The target is a peptidyl-prolyl cis-trans isomerase, an enzyme that speeds rotation about the peptide bond preceding proline. Its site combines aromatic and aliphatic side chains with several lysines and arginines.

Target sequence: MLNQKVLTIALLSLFTAVSPVQAKSLMETNAAAGTAFMEKNGKLDGVKTTKSGLQYKVIKAGNPDGKKPGSKSKVTVNYEGRHLNGEVFDSSYKRNKPISFKLNRVIKGWTEGLQLMRVGAKYQLFIPPEIGYGTKGAGRAIGPEETLIFDVELLDIN

Starting nanobody sequence: QVQLVQSGGGLVQAGGSLRLSCAASVRDLHLYIAGWYRQAPGKQRELVADIRWGDVTSYADSGKGRFTISRDNAKNTVYLQMNRLKPEDTAVYYCHAKESLVLLGPAWGQGTQVTVSS

In silico complex, binder last:
């Protein structure tokens, strides 16, 4: 909030009789929201949790005879990334262009998650900050300690 | 890999202007996150400005109000217009680009020296 809005909020707080709550940092707020989300999400049917804390759900299993990529494979995917509140921060679908990359050149949750998939698969990946963007986030798009949701479709292993 | 070729730097007196250019090997740079970092002697590389899909721009405080980032989709080129230059703007300026936030690192240009004399 801007300094002017902080003053305005303080005046509105005087009118609402809301108990004062110690302001948490954005990092602390995001971490708490992410932990709560992952605890609930990990109990849902179809959601699996790996040793790293990655959670995933199979949306489309892919070709039964399809290959799985290795950690240095070059892959082509469609994807959509969103915050826990549902806002999309990035989407190859909206750009109408799949992306290609080597799996050892992306965030750790993607490196692990895509190796679980066969060509043709679509997974939901639920990525805690330790295997995502950590305390630094990513510019203005992703804040510190965010847990993120990705839909990822593995189109090809090149 | 994306190749980035920079131009437009040089020596300028304080108060002057320079326009930095960064041409990309891809034909769809408008879909990329692209922008500029700079590194003064003895300092860490710092963000100057970037532009993302949908022409969303971001500026560091040091150049806010004086610098403008833009791109020309037909030429696959990103520009940094720098006005009212100060000696503290002296640095090597590096353009960068990457296709997606999930990628660990961007491609980098070769660097362009900007020197602002008092």
């Amino acid at each position: 909030m801007l300094n002017q809005k902080v003053l305005t909020i303080a005046l509105l707080s005087l009118f609402t009789a809301v108990s004062p709550v110690q302001a948490k940092s954005l990092m602390e707020t995001n971490a708490a929201a992410g932990t709560a989300f992952m605890e609930k999400n990990g109990k849902l049917d179809g959601v699996k949790t790996t040793k790293s804390g990655l959670q995933y759900k199979v949306i489309k299993a892919g070709n039964p005879d399809g290959k799985k990529p290795g950690s240095k494979s070059k892959v082509t995917v469609n994807y959509e990334g969103r915050h826990l509140n549902g806002e999309v921060f990035d989407s190859s679908y909206k750009r109408n262009k799949p992306i290609s990359f080597k799996l050892n050149r992306v965030i750790k949750g993607w490196t692990e998650g895509l190796q679980l998939m066969r060509v043709g698969a679509k997974y939901q990946l639920f990525i805690p900050p330790e295997i995502g963007y950590g305390t630094k986030g990513a510019g203005r798009a992703i804040g510190p300690e965010e847990t993120l949701i990705f839909d990822v479709e593995l189109l090809d292993i090149n | 890999q994306v190749q980035l070729v920079q131009s437009g730097g040089g020596l300028v007196q304080a108060g002057g202007s320079l326009r930095l250019s960064c041409a990309a090997s891809v034909r769809d740079l408008h879909l990329y996150i692209a922008g500029w970092y700079r590194q003064a002697p003895g300092k860490q590389r710092e963000l100057v400005a970037d532009i993302r899909w949908g022409d969303v721009t971001s500026y560091a405080d040091s150049g806010k109000g004086r610098f403008t980032i833009s791109r020309d989709n037909a030429k696959n080129t990103v520009y940094l217009q720098m006005n009212r230059l100060k000696p503290e703007d002296t640095a090597v300026y590096y353009c960068h680009a990457k296709e997606s936030l999930v990628l660990l690192g961007p491609a980098w240009g070769q660097g362009t020296q900007v020197t602002v004399s008092s």

Numbering runs sequentially along each chain, not by an antibody scheme, and every replacement is in the binder. All structures and outcomes here are computed predictions, not experimental findings.

Ser58, in the binder's CDR2 loop, rests against the target's Arg140. What does glycine in place of Ser58 do? Predicted binding is stronger, and this candidate becomes the current lead. Gly58 only grazes Arg140, but the binder's Asp50 and Arg52 gain hydrogen bonds to the target's backbone at Arg140 and Phe89, respectively. Removing the side chain may let these neighbours settle closer.

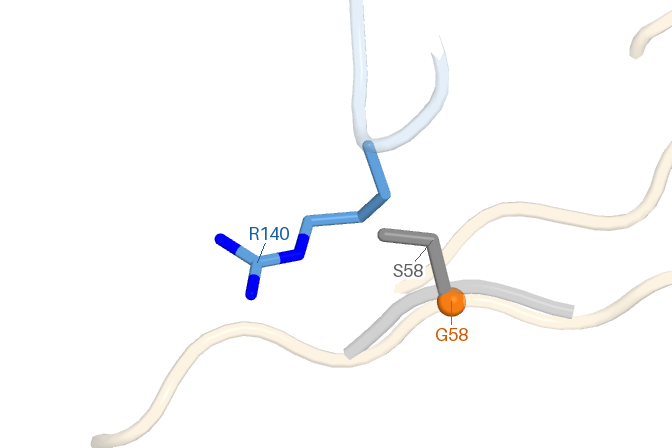
Glycine (orange) in place of Ser58 (gray, overlaid from the old binder), with the target's Arg140 in blue. Here and below, any dashes link polar atoms that lie close in one sampled model; some don't hold up in repeat predictions, and the text doesn't count them.

Trp53 lies against the target's Lys94 and Arg95, while Leu104 in CDR3 touches target residues Arg105, Val106 and Ile107. What about glutamate in place of Trp53 and tryptophan in place of Leu104? The candidate comes out far behind in the prediction. Glu53 keeps only Arg95 and Trp104 only Arg105, so lost packing at either position could be responsible.

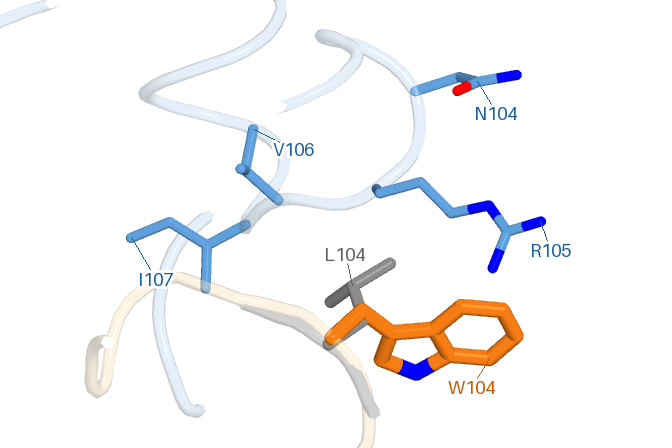
Tryptophan in place of Leu104, with target residues Asn104 to Ile107.

How does proline in place of Trp53, the partner of the target's Lys94 and Arg95, fare alone? It is expected to hurt. Proline reaches Arg95 but not Lys94, probably because its small ring cannot span both long side chains.

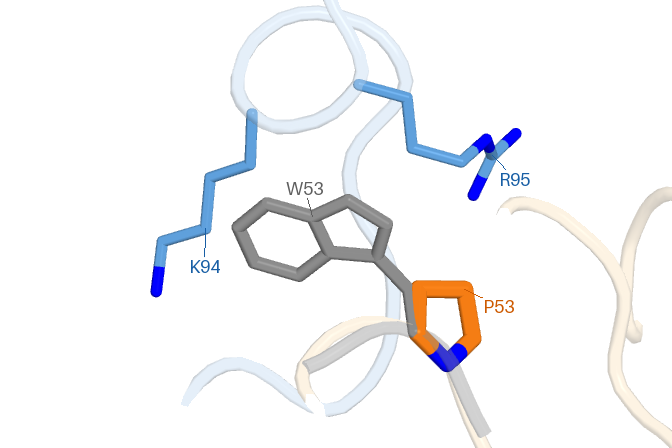
Proline in place of Trp53, with the target's Lys94 and Arg95.

Gly58 skims the target's Arg140, and Val102 nestles against the target's Trp110 and Phe150 while pairing backbones with Ile107. What follows from asparagine in place of Gly58 and serine in place of Val102? Predicted binding is much weaker. No reliable pose emerges, so there are no contacts to interpret. A polar hydroxyl among aromatic rings is plausibly costly, though Asn58 may contribute.

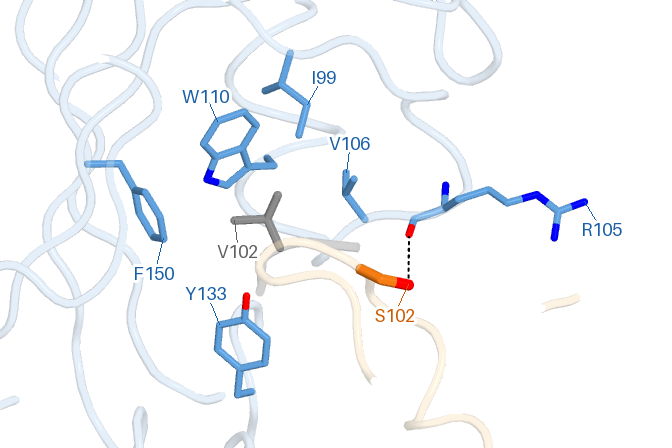
Serine in place of Val102, with target residues including Trp110 and Phe150.

Leu103 leans on the target's Phe101. How does tyrosine in place of Leu103 compare? It is predicted to impair binding. Tyrosine still meets Phe101, so the contacts leave the loss unexplained.

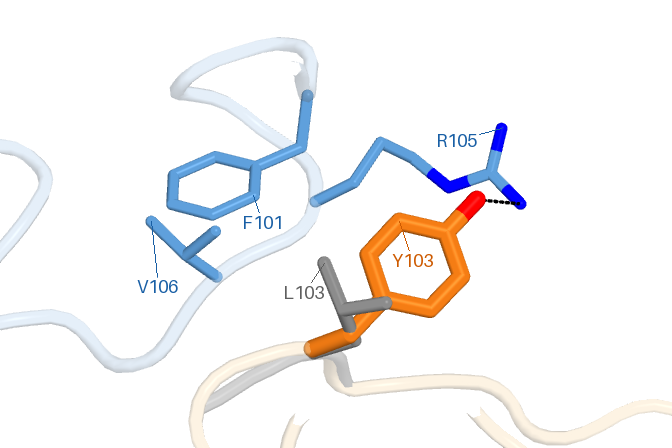
Tyrosine in place of Leu103, with the target's Phe101, Arg105 and Val106.

His30 in CDR1 has no lasting target contact, while Leu101 touches the target's Phe89 and hydrogen-bonds through its backbone to Asp90 and Tyr133. What happens with serine in place of His30 and tyrosine in place of Leu101? Predicted binding is about the same, and neither is kept. Tyrosine adds packing against the target's Asp90, Ala138, Ala141 and Ile142. However, the binder's Asp28 loses its salt bridge to target Lys97, and its Arg52 leaves Ala141, so gains and losses may cancel.

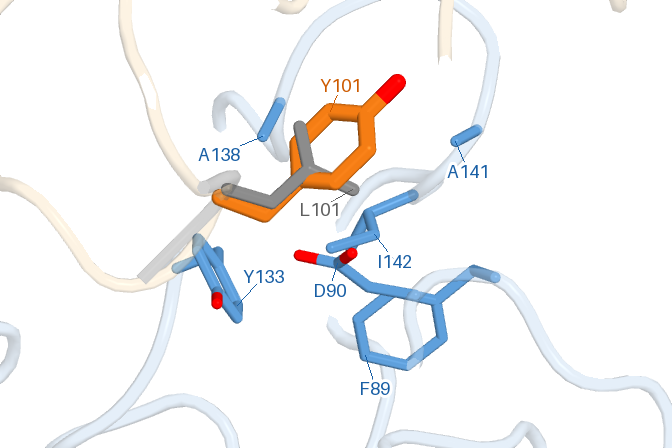
Tyrosine in place of Leu101, with target residues including Phe89, Ala138 and Ile142.

Gly58 still brushes the target's Arg140, and Leu104 lines the target's Arg105 to Ile107. What comes of arginine in place of Gly58 and valine in place of Leu104? The pair is expected to hurt badly. Valine retains leucine's partners and Arg58 meets the target's Gly139, but the binder's Leu47 leaves Gly139 and Arg140, and its Asp50 loses the hydrogen bond there. A bulky positive residue may push this target loop away, although its effect is not isolated.

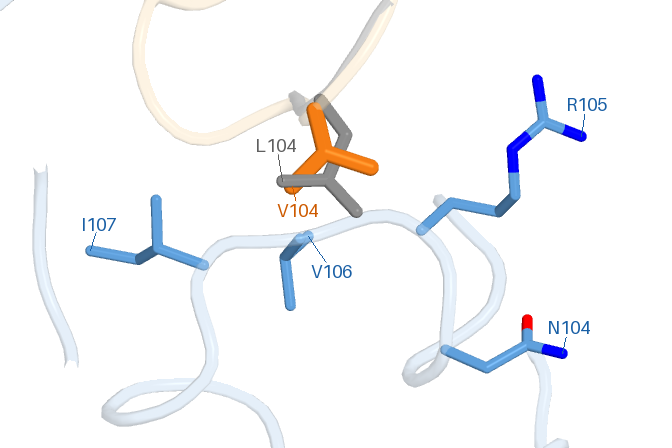
Valine in place of Leu104, with target residues Asn104 to Ile107.

Leu101 sits against the target's Phe89, and Gly105 has no regular partner. What if tyrosine in place of Leu101 comes with glutamate in place of Gly105? This candidate comes out ahead in the prediction and becomes the current lead. Tyrosine again spreads across the target's Ala138, Ala141 and Ile142, and the binder's Ser100 and Val102 gain contact with target Phe101. Broader nonpolar packing without the earlier losses is a likely reason, though Glu105 could matter even without a stable contact.

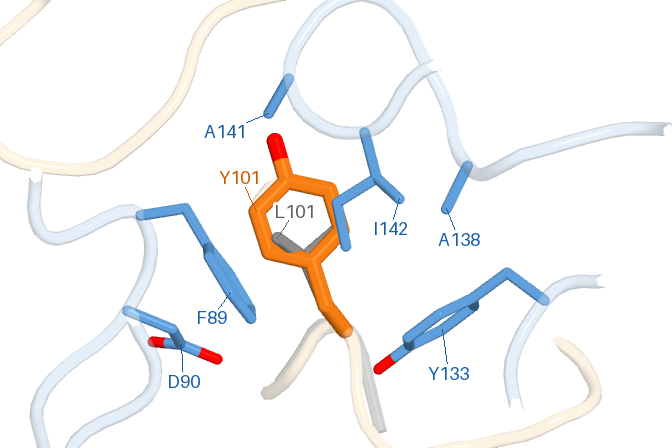
Tyrosine in place of Leu101, with target residues including Ala138, Ala141 and Ile142.

Trp53 covers the target's Lys94 and Arg95, while Glu99 forms a salt bridge with target Lys97 and touches target Ile99. Where do proline in place of Trp53 and arginine in place of Glu99 lead? The prediction is roughly level, so the current lead stays. Pro53 hardly reaches Arg95. Arg99 keeps Ile99 and adds a backbone hydrogen bond with Arg95, but sits near the positive Lys97. Since proline alone is unfavorable in an earlier candidate, arginine may be compensating.

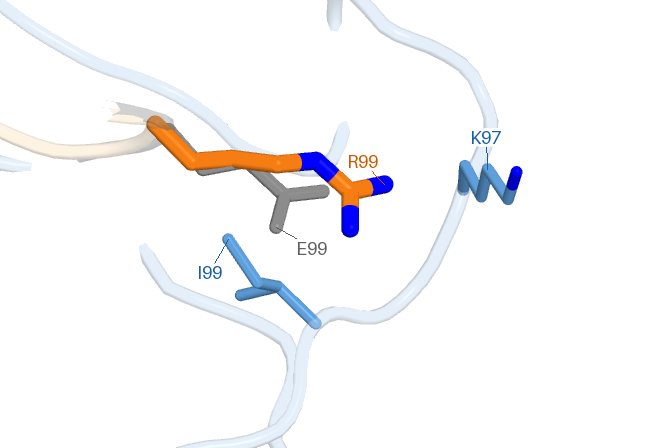
Arginine in place of Glu99, with the target's Lys97 and Ile99.

Glu99 therefore still pairs with the target's Lys97, while Pro106 makes no consistent contact. What of arginine in place of Glu99 with glycine in place of Pro106? Together they are predicted to improve binding, and both enter the current lead. Arg99 touches the target's Ile99 but trades the salt bridge for a nearby like charge, and Gly106 finds no partner. The contacts do not explain the gain, though glycine might let CDR3 relax.

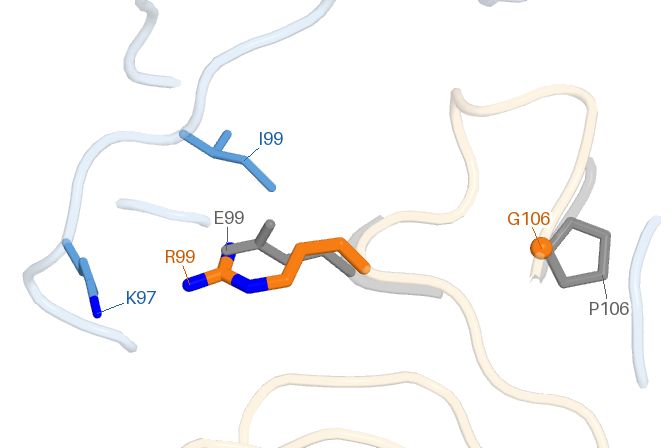
Arginine in place of Glu99 and glycine in place of Pro106, with the target's Lys97 and Ile99.

Asp50 lies against the target's Arg140 and hydrogen-bonds to its backbone. What does tyrosine in place of Asp50 bring? Predicted binding is weaker. Tyrosine touches Arg140 without that bond, and the binder's Arg52 loses its own bond to target Phe89. The larger ring probably shifts the interface, and new backbone bonds with the target's Arg95 apparently cannot compensate.

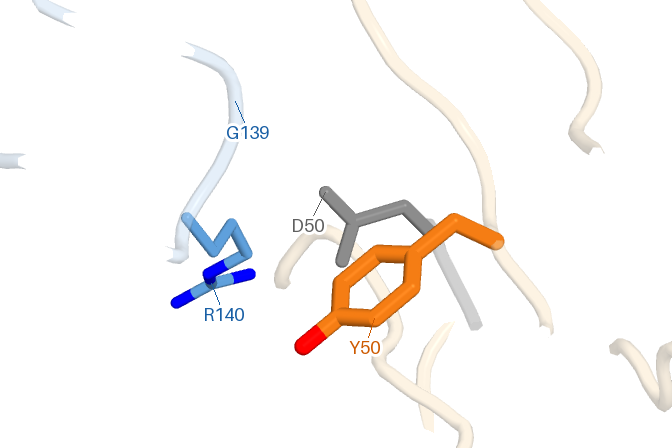
Tyrosine in place of Asp50, with the target's Gly139 and Arg140.

Gly58 is just within reach of the target's Arg140, and Tyr101 covers target Phe89, Asp90, Ala138, Ala141 and Ile142. How do arginine in place of Gly58 and glutamine in place of Tyr101 fare? They are predicted to impair binding greatly. Glutamine gives up the last three of those partners. Arg58 meets Arg140 and Ala141, while the binder's Asp50 loses Arg140. Crowding and reduced nonpolar contact may both contribute.

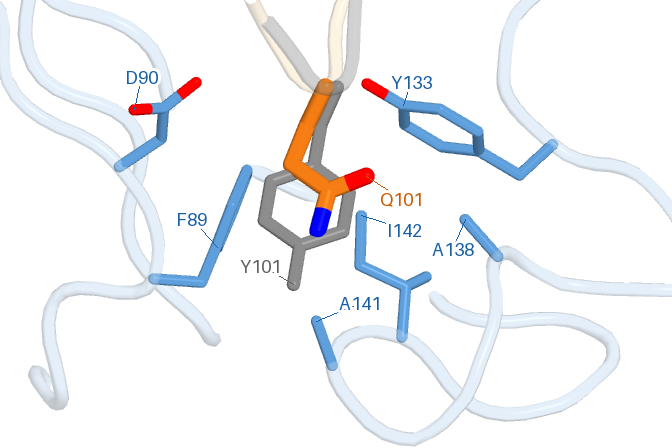
Glutamine in place of Tyr101, with target residues including Phe89, Asp90 and Ile142.

Leu104 pairs backbones with the target's Arg105 and also touches Val106 and Ile107. What changes with arginine in place of Leu104? Predicted binding is essentially unchanged, and leucine stays. Arginine preserves those contacts and adds hydrogen bonds to the target's backbone at Asn104 and Val106. The binder's Val102 loses target Phe150, perhaps offsetting them.

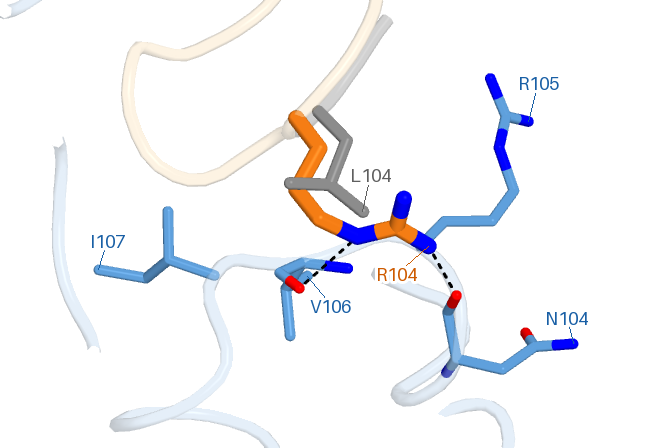
Arginine in place of Leu104, with target residues Asn104 to Ile107.

Leu31 touches the target's Arg95, and Asp50 holds target Arg140. What results from phenylalanine in place of Leu31 and glutamine in place of Asp50? The candidate comes out behind in the prediction. Phe31 adds contact with the target's Lys97, while Gln50 keeps the hydrogen bond to Arg140 but loses the packing. Aspartate's short, negative side chain may suit this spot better, though either replacement could be responsible.

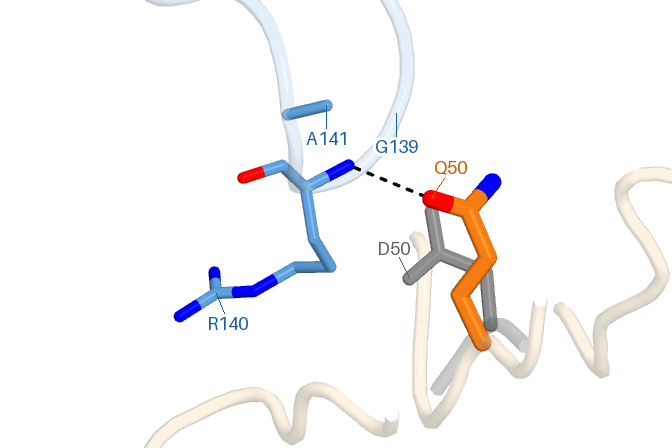
Glutamine in place of Asp50, with the target's Gly139, Arg140 and Ala141.

Leu31 remains beside the target's Arg95, and Tyr59 makes a backbone hydrogen bond with target Arg140. What about aspartate in place of Leu31 and phenylalanine in place of Tyr59? The prediction hardly moves, and neither is carried forward. Phe59 keeps the backbone bond, and Asp31 adds a salt bridge to the target's Lys97. The cost of stripping water from the charges may cancel their attraction.

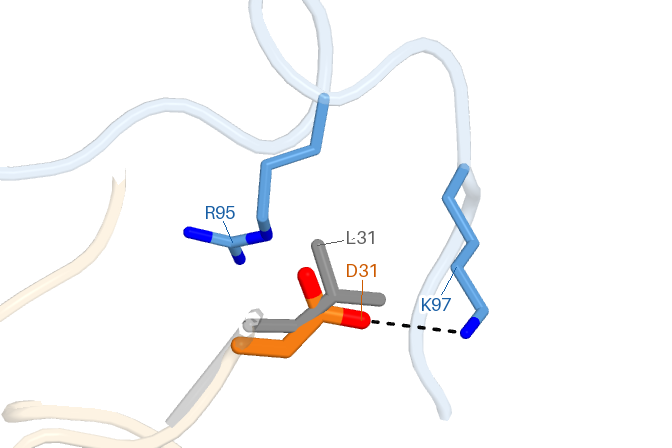
Aspartate in place of Leu31, with the target's Arg95 and Lys97.

With Asp50 bonded to the target's Arg140 and Leu103 against target Phe101, what do asparagine in place of Asp50 and isoleucine in place of Leu103 do? Predicted binding is far weaker. Asn50 loses the bond, and Ile103 leaves Phe101 to graze the target's Arg105 and Val106. The binder's Ser100 and Val102 also lose Phe101, and its Tyr101 loses target Phe89. Lost charge, altered branching or both may unseat CDR3.

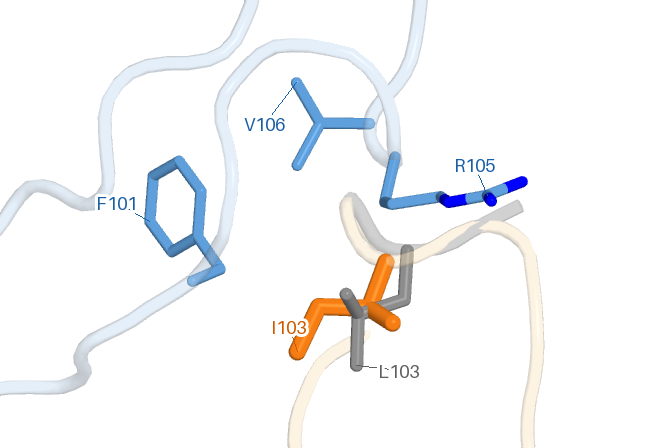
Isoleucine in place of Leu103, with the target's Phe101, Arg105 and Val106.

Tyr59 bonds with the target's Arg140, and Tyr101 reaches from target Phe89 across to Ala138, Ala141 and Ile142. How do asparagine in place of Tyr59 and glutamate in place of Tyr101 compare? They are expected to hurt. Glu101 loses those three nonpolar loop residues, and neither Asn59 nor the binder's Asp50 bonds with Arg140. A looser hold on that loop is the likely cause, with neither replacement singled out.

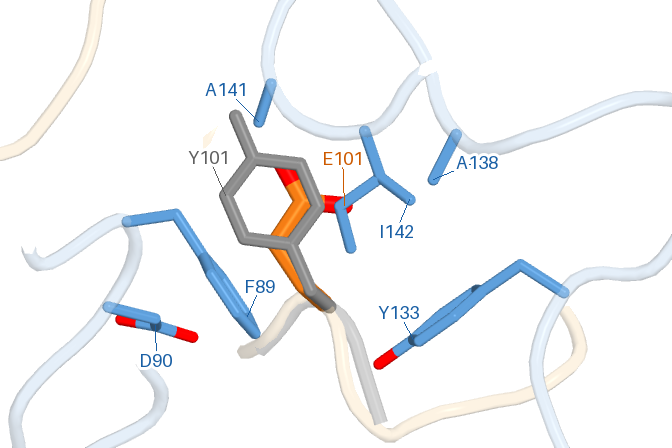
Glutamate in place of Tyr101, with target residues including Phe89, Asp90 and Ala141.

The best design overall carries Gly58, Arg99, Tyr101, Glu105 and Gly106. It comes out far ahead of the starting nanobody in the prediction, with a confidently modelled interface.

Final sequence: QVQLVQSGGGLVQAGGSLRLSCAASVRDLHLYIAGWYRQAPGKQRELVADIRWGDVTGYADSGKGRFTISRDNAKNTVYLQMNRLKPEDTAVYYCHAKRSYVLLEGAWGQGTQVTVSS

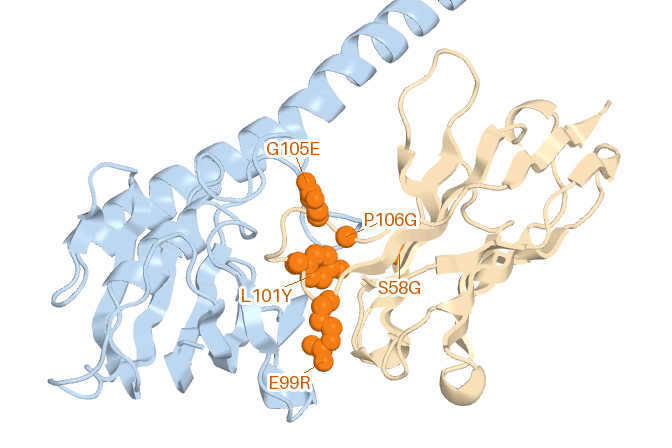
The final complex, with the target pale blue, the binder pale orange and the changed side chains as orange spheres.

The predictions favor a binder whose CDR3 covers the target's nonpolar residues with a large aromatic at 101, a small hydrophobe at 102 and leucine at 103, while Ser100 hydrogen-bonds to the target's Tyr79 and Asp90. Binder position 104 pairs backbones with the target and accepts leucine or arginine. Beside the target's Arg140, they favor aspartate at binder position 50 and glycine at 58, and against its Lys94 and Arg95, a broad tryptophan at 53. Tyr101 with Glu105, and Arg99 with Gly106, are supported only as pairs.

The predictions disfavor tyrosine at binder positions 50 and 103 and proline at 53. Less certainly, since these come from paired replacements, they also disfavor amides at 50, larger residues at 58, glutamine or glutamate at 101, serine at 102, isoleucine at 103 and tryptophan at 104. Matching the target's positive charges does not reliably strengthen predicted binding, and preserving close packing and backbone hydrogen bonds appears to matter more.